Side-chain preferences of a nanobody against a bacterial DUF961 protein

The target was a bacterial DUF961 domain-containing protein. The site addressed by the nanobody spanned strands, loops and helical residues, and mixed nonpolar patches with charged side chains. All structures and binding effects described here were computed, not measured.

Target sequence: MTLKYAADVIEKFDLDKTFGTLNFLETVPIMKWEDYLDESTGEEKRRETDELEALDVKIYSSAAGGIITVTVPPEAKVIQLTPEKNYNDEVKLVAPTARFWSNSEVINGRRVVTSGVKIRAKDVVVSNVGKSNTKEIKPDK

Starting nanobody: QLQLVESGGGLVQAGGSMRLSCAASRNIENDLVGWHRQAPGKQRELVAKIYFHSPSYADSVKGRFTISRDNTKNTVYLQMNSLKVEDTAVYYCAAIDLGRGETYWGQGTQVTVSS

Structure prediction before any mutation:
């Protein structure tokens, strides 16, 4: 039941109850990477491209007492939000999932396991649409 | 349709300072804006980028270069301090409209650092 329970938790994870109130802070673009040949050294290297792979949305969670990161696809409409206009706006996650990941390596003959939780959503939207509390820019601009 | 115009380049002695400006024909508040450079015989490389208030830098310029923006002027700046001969390049401003997936480039400005 261990594996089945973990899968059920991921798919039935109720983020509203887990994280409480969610407040928008900012977005961070995650760009795609490509291989290229460095003509000065002849070595294959990697670089960022101009193509968006995903957005990381930084959100304050009242229940977590801190910042969580929710990754959304590049077509998410949250890209239209800005820190200047939408900082601290209450938001909701659209179709959120949480995926547990683990990585196992053999280092010096010993297995080393690392793990974490990745939170994804289809989008992040302002909860109080049409009632934005951003009628003016903050006075400390 | 976004036009970017770089200015501020020229000749400077090693150890000196210079500030580049990138003026945009429209508001670029939501764009990912970066400075790139291309030295003769080398591939263009990212130097610095900024998204809202979050800058990032190539390792080769950390601590010496500062990217900043003034959204009231639709302008992004690159302050370059402690310049080295290796910083000699044509510097290009680029703005990425992330929502449309479109990238716009300026014409470039020459920076020459003499010893």
């Amino acid at each position: 039941m261990t594996l089945k329970y973990a899968a059920d938790v991921i798919e039935k994870f109720d983020l509203d109850k887990t994280f409480g109130t969610l407040n928008f802070l900012e977005t961070v673009p995650i760009m795609k990477w490509e291989d290229y040949l460095d003509e000065s050294t002849g070595e294959e290297k990697r670089r960022e491209t101009d193509e968006l792979e995903a957005l990381d949305v930084k959100i304050y969670s009242s229940a977590a007492g801190g910042i969580i990161t929710v990754t959304v696809p590049p077509e998410a409409k949250v890209i239209q939000l800005t820190p200047e206009k939408n900082y601290n706006d209450e938001v909701k996650l659209v179709a959120p999932t949480a995926r547990f990941w683990s990585n196992s390596e053999v280092i010096n003959g010993r297995r080393v396991v690392t793990s974490g939780v990745k939170i994804r959503a289809k989008d992040v939207v302002v909860s109080n649409v049409g009632k934005s509390n951003t009628k003016e820019i903050k006075p400390d601009k | 349709q976004l036009q970017l115009v770089e200015s501020g380049g020229g000749l400077v002695q090693a150890g000196g300072s210079m500030r580049l400006s990138c003026a945009a024909s429209r508001n670029i508040e939501n764009d990912l804006v970066g400075w790139h450079r291309q030295a003769p015989g080398k591939q263009r490389e990212l130097v610095a980028k900024i998204y809202f208030h979050s800058p990032s830098y190539a390792d080769s310029v950390k601590g010496r270069f500062t990217i900043s923006r003034d959204n009231t002027k639709n302008t992004v700046y690159l302050q370059m301090n402690s310049l080295k001969v290796e910083d000699t390049a044509v510097y290009y401003c680029a703005a990425i409209d992330l929502g449309r997936g479109e990238t716009y480039w300026g014409q470039g400005t020459q920076v020459t650092v003499s010893s």

Residues are numbered sequentially along each chain, not by an antibody scheme. In the starting model, all three of the binder's complementarity-determining loops (CDR1 to CDR3) reached the site. Binder L32, Y51 and L98 together covered a nonpolar patch formed by target P29, M31 and I79, while binder F52 rested against target T82 and P83. Binder K49 formed a salt bridge with target E48, and binder I96 and T103 met target D50. Each candidate was made from, and compared with, the best design so far, called the parent sequence.

1. The first candidate combined N30→Y in CDR1 with S54→H in CDR2, and its predicted binding was much weaker. Binder N30 had only grazed target T82, as had binder S54 target E26. The candidate could not be placed reliably on the target. Two rings may have been hard to accommodate at these margins, but their effects could not be separated.

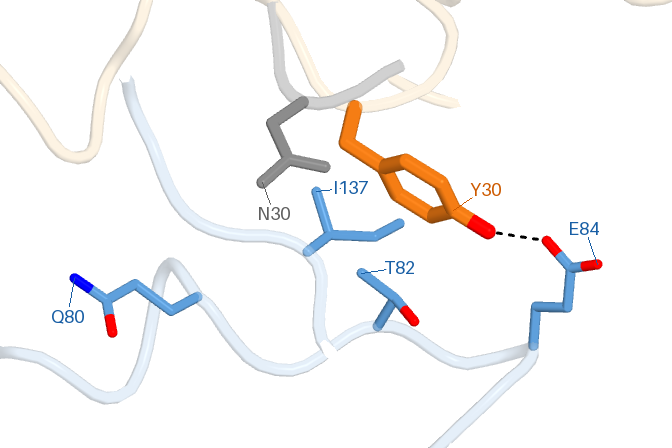
Binder N30→Y near target Q80, T82 and E84, with the old side chain gray, the new one orange and target residues blue. The close-ups each come from a single predicted structure, whose polar contacts are dashed; the description keeps to bonds found in a majority of the models.

2. With N30→E and S54→N at the same positions, predicted binding was again far weaker than for the starting sequence. The mutations added a negative charge near target T82 and an amide near target E26. No dependable model of the complex emerged, and the faint original contacts did not explain so large a loss.

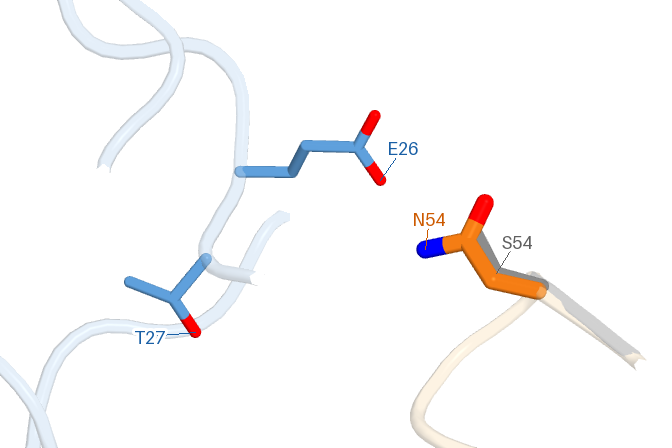
Binder S54→N, overlaid on the parent pose, with target E26 and T27.

3. Pairing H53→G in CDR2 with G99→A in CDR3 greatly weakened predicted binding. Binder H53 had made marginal contact with target E84, and binder G99 with target I79; where their replacements lay was uncertain. Adding or removing glycine alters backbone freedom, so a change in loop shape was possible, though not demonstrated.

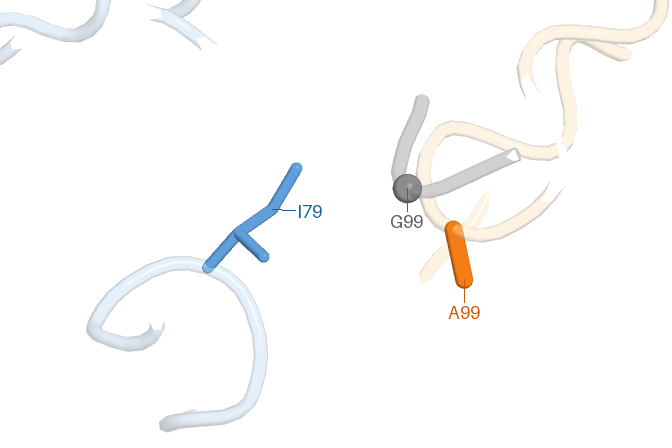
Binder G99→A, overlaid on the parent pose, beside target I79.

4. The CDR2 mutations Y51→V and S54→V gave much weaker predicted binding. Binder Y51 had hydrogen-bonded to target T27 and lain against target P29, whereas binder S54 hardly reached the target. Valine has neither the reach nor the hydroxyl of tyrosine, which may partly explain why the candidate lacked a well-defined binding mode.

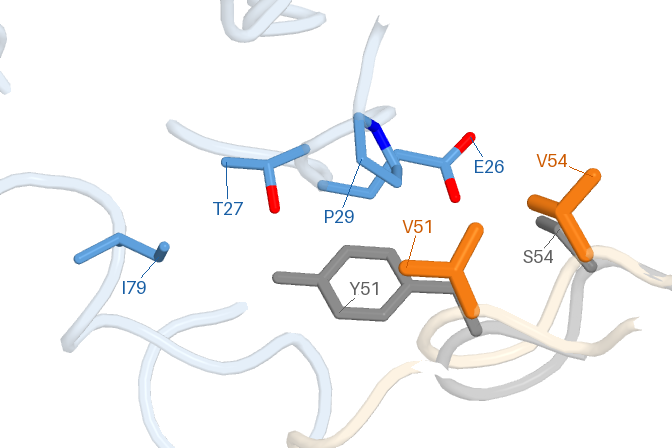
Binder Y51→V and S54→V, overlaid on the parent pose, with target E26, T27 and P29.

5. E29→R in CDR1, together with S54→T, made predicted binding stronger. Binder E29 had held a negative charge close to target E84, and arginine replaced that pairing with a salt bridge. Binder T54 still only brushed target E26, and binder T103 lost its packing against target D50 but kept the hydrogen bond. Turning repulsion into attraction was the likeliest explanation, although neither mutation was tested alone. Both entered the parent sequence.

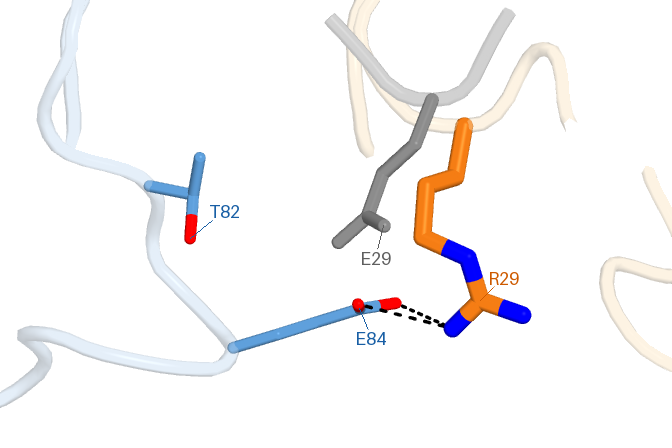
Binder E29→R with target T82 and E84.

6. A candidate carrying R29→H, Y51→N and L98→I, one in each CDR, was predicted to bind far more weakly. In the parent sequence, binder R29 paired with target E84, binder Y51 covered target P29, and binder L98 lay across target P29 and M31. No trustworthy placement was obtained. Histidine is mostly uncharged, asparagine is small and polar, and isoleucine branches earlier than leucine, so any of these contacts could have suffered.

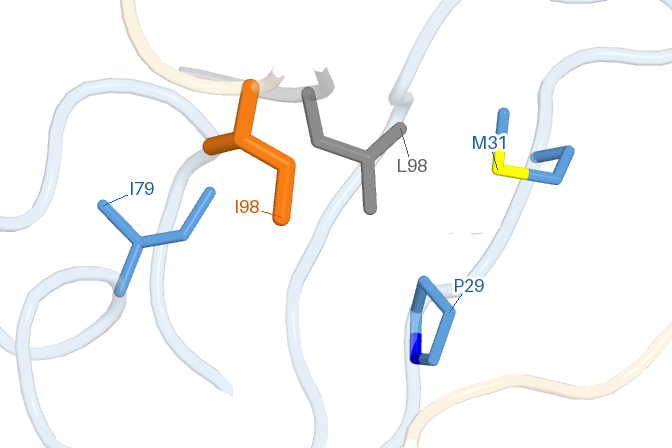
Binder L98→I, overlaid on the parent pose, with target P29, M31 and I79.

7. After N30→L, Y51→R and F52→Y were introduced, predicted binding was much weaker. Binder N30 had been peripheral, but the two CDR2 rings had covered target P29, T82 and P83. The new contacts could not be established. A charge at binder position 51 and a hydroxyl at 52 may have been poor matches for the target's nonpolar proline rings.

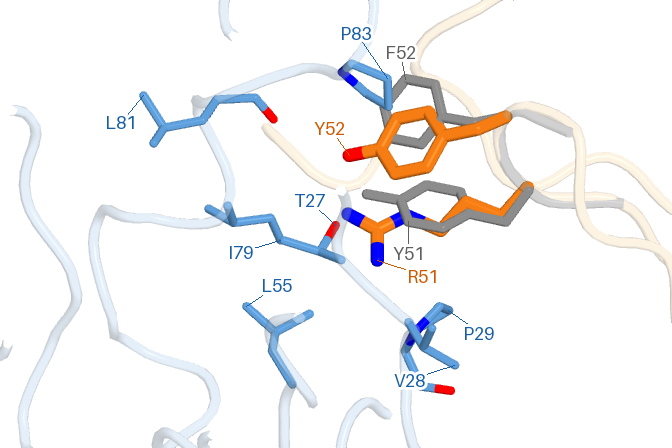
Binder F52→Y and Y51→R, overlaid on the parent pose, with target P29, I79, L81 and P83.

8. The combination of D31→M, T54→N and G99→W strengthened predicted binding. In CDR2, N54 formed a hydrogen bond to target E26, which threonine had scarcely reached. In CDR3, W99 lay against target I79 and Q80, offering a broad surface where glycine had no side chain. Binder position 31 in CDR1 made no persistent contact before or after, although losing a negative charge might have suited this acidic site. The contributions were not separable, and all three mutations were carried forward.

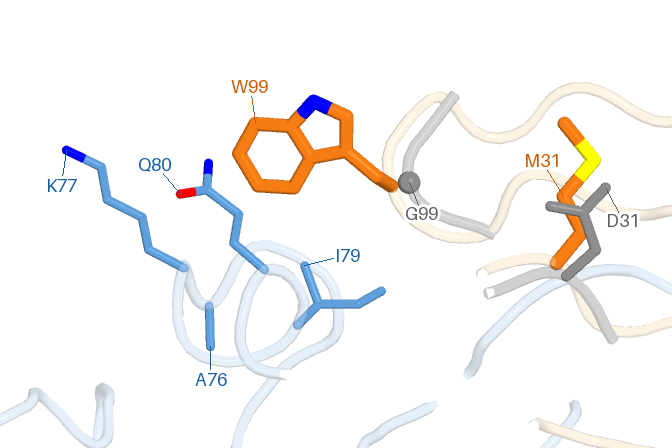
Binder G99→W and D31→M with target A76, K77, I79 and Q80.

9. Y51→R with T103→N in CDR3 left predicted binding far weaker than that of the new parent sequence. Yet binder R51 still lay against target P29 and added a hydrogen bond to target T27, binder N103 kept the bond to target D50, and binder N30 settled onto target T82. These contacts did not explain the loss. A flexible, charged chain may have been a poor substitute for the tyrosine ring.

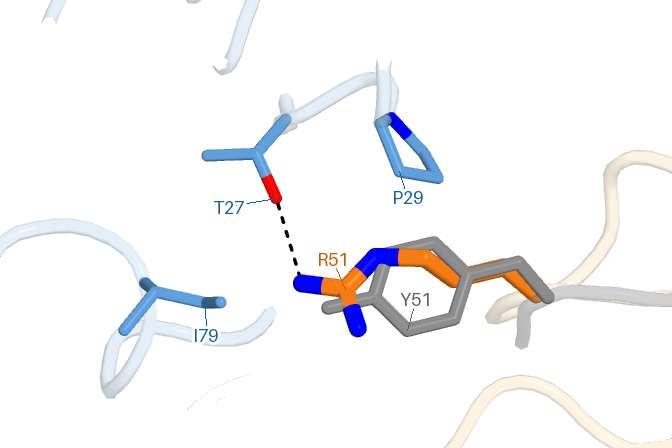
Binder Y51→R with target T27, P29 and I79.

10. The CDR3 mutations W99→L and R100→N left predicted binding essentially unchanged. Binder L99 kept the packing against target I79 but not Q80, and binder position 100 had no lasting contact in either form. The full bulk of tryptophan therefore appeared dispensable. The parent sequence was retained.

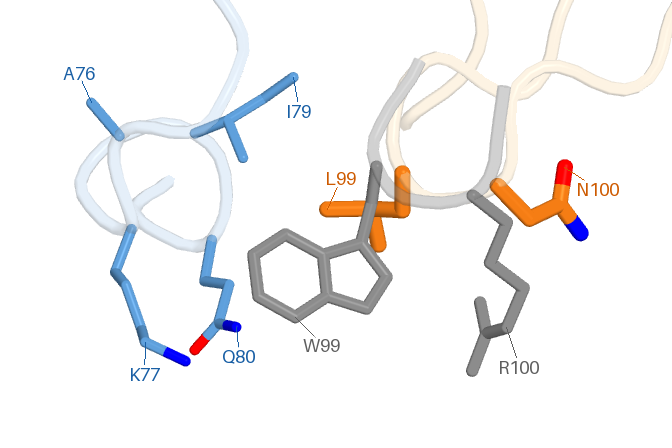
Binder W99→L and R100→N with target A76, K77, I79 and Q80.

11. When P55→I in CDR2 accompanied G101→F in CDR3, predicted binding was weaker. Neither original residue had engaged the target consistently, nor did the isoleucine, but binder F101 reached target L52 and P74. Binder L32 gained contact with target P29, while binder L98 exchanged target M31 for I79. The added packing may have been outweighed by that rearrangement, or by replacing two residues that often shape loops.

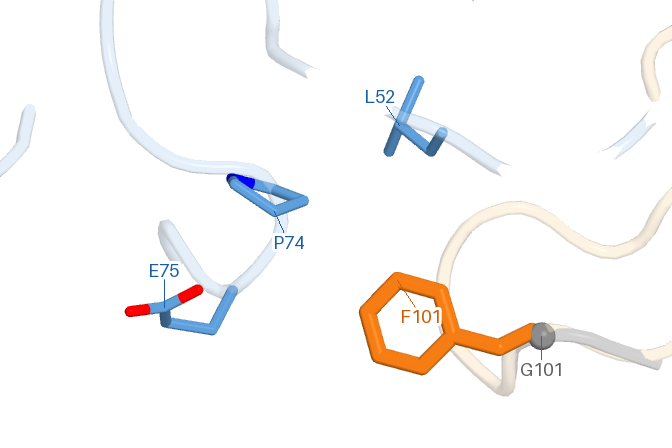
Binder G101→F with target L52, P74 and E75.

12. Combining N30→E with G101→F produced much weaker predicted binding. Binder E30 lay more fully against target T82 than asparagine had, and binder L98 gained target I79, but this time binder F101 found no stable partner. The contacts offered no clear cause, although two losses involving phenylalanine suggested that CDR3 was better served by glycine at 101.

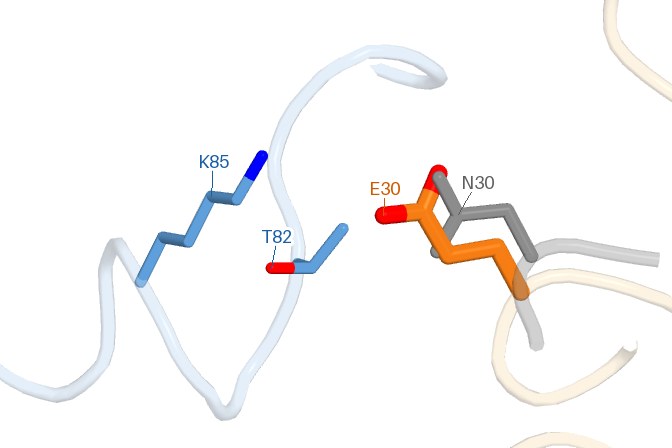
Binder N30→E with target T82 and K85.

13. For L32→D in CDR1 and Y51→F in CDR2, the prediction was far weaker binding. The original residues had covered target M31 and P29, respectively, and the candidate had no reliable bound orientation. Burying aspartate against methionine would be expected to be costly, but removal of the tyrosine hydroxyl could also have contributed.

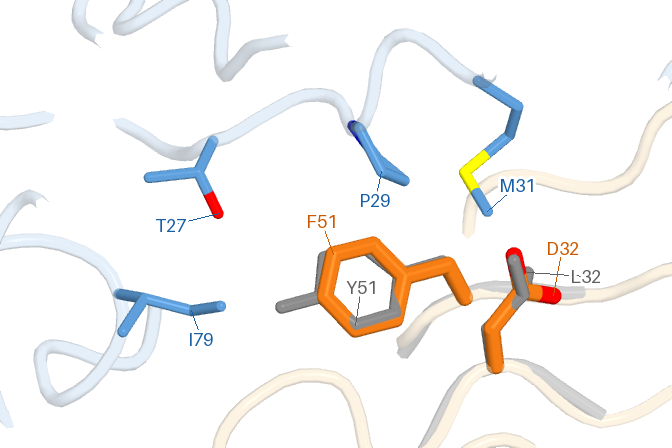
Binder Y51→F and L32→D, overlaid on the parent pose, with target T27, P29 and M31.

14. N30→E, H53→G and W99→L together made little difference to predicted binding, and the parent sequence stood. Binder E30 gained packing against target T82, binder position 53 remained without a regular partner, and binder L99 only skimmed target I79 and Q80. Gains and losses may have cancelled. Since E30 was tolerated here, it was unlikely to be the sole cause of the losses in candidates 2 and 12.

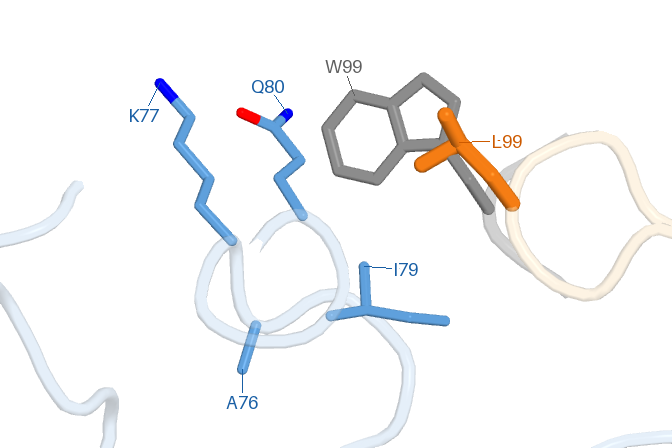
Binder W99→L with target A76, K77, I79 and Q80.

15. N30→H, accompanied by the binder reversions M31→D and N54→S, weakened predicted binding. Binder H30 made fuller contact with target T82, binder S54 preserved the hydrogen bond to target E26, and binder position 31 stayed unengaged. No lost contact accounted for the result. It was consistent with the binder's M31 or N54 having helped candidate 8, though the histidine confounded that reading.

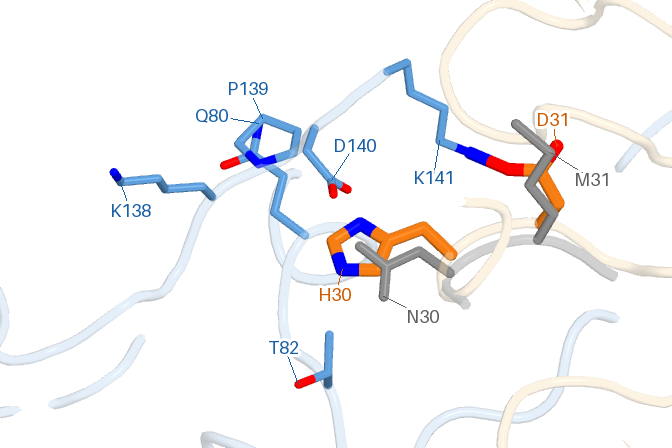
Binder N30→H and M31→D with target Q80, T82 and K138 to K141.

16. With L32→W, K49→M and N54→R, predicted binding became much weaker. The original residues had supplied packing against target M31, the salt bridge to target E48 and the hydrogen bond to target E26, respectively. The new complex could not be modelled with confidence. Methionine at CDR2 position 49 could not maintain a charge pair, and the two larger side chains may have crowded the interface.

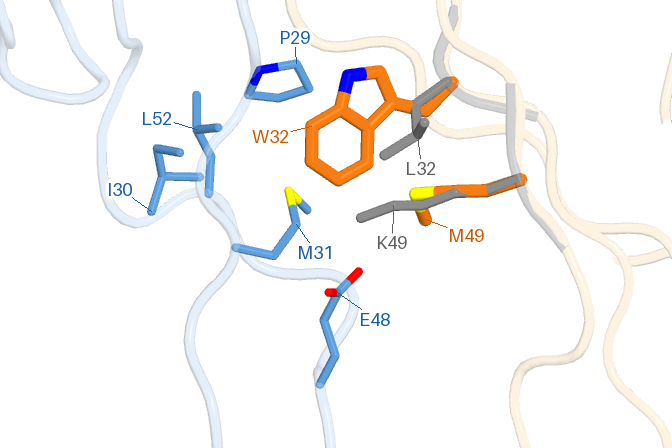
Binder L32→W and K49→M, overlaid on the parent pose, with target P29, M31 and E48.

17. W99→L and E102→K, both in CDR3, yielded stronger predicted binding and were kept. Binder L99 touched target I79 and Q80 more lightly than tryptophan had, and binder position 102 had no persistent contact before or after, so direct contacts did not explain the gain. Because W99→L had appeared in two neutral candidates, the charge reversal was the more plausible source, perhaps through longer-range attraction to the acidic site.

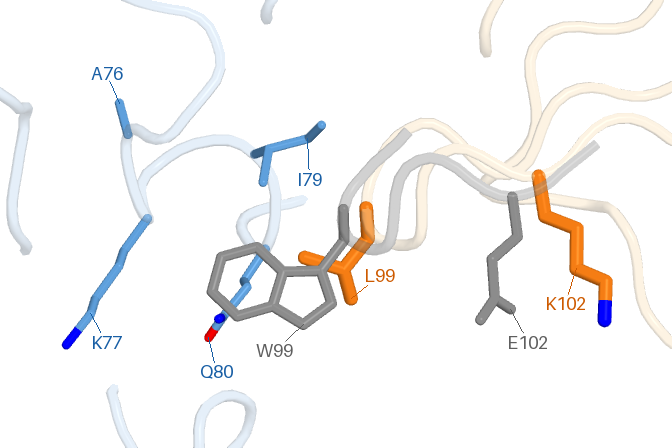
Binder W99→L and E102→K with target A76, K77, I79 and Q80.

Candidate 17 was the best design overall. It differed from the start by E29→R, D31→M, S54→N, G99→L and E102→K. Its interface was modelled with confidence, and its predicted binding was much stronger than that of the starting nanobody.

Final nanobody: QLQLVESGGGLVQAGGSMRLSCAASRNIRNMLVGWHRQAPGKQRELVAKIYFHNPSYADSVKGRFTISRDNTKNTVYLQMNSLKVEDTAVYYCAAIDLLRGKTYWGQGTQVTVSS

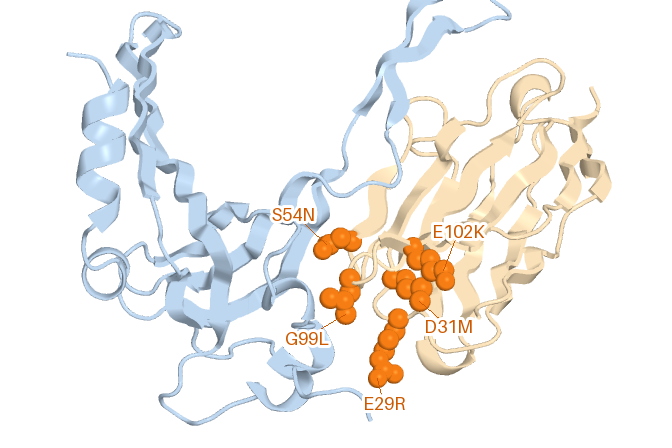
The whole final complex, with the target pale blue, the binder pale orange and side chains that differ from the start as orange spheres.

The predictions favored a binder with a nonpolar centre: L32 and L98 over target M31, Y51 and L98 over target P29, and F52 against target T82 and P83. Around it, they favored partners for the target's acids, with positive side chains at binder 29 and 49 facing target E84 and E48, and hydrogen-bonding residues at binder 54 and 103 facing target E26 and D50. Binder I96 against target D50 and framework Q43 against target Y36 completed the interface. Either leucine or tryptophan served at binder 99, and every improvement included removal of an acidic binder residue, even at positions without steady contact.

The predictions disfavored candidates that placed an acid opposite target E84, replaced binder Y51 or K49, put charge or bulk at binder 32, or introduced phenylalanine at binder 101. These preferences were inferred from combined mutations and remain tentative for any single position. Additional contacts did not reliably bring stronger predicted binding; the more consistent pattern was an intact nonpolar centre with surrounding charges that complemented the target.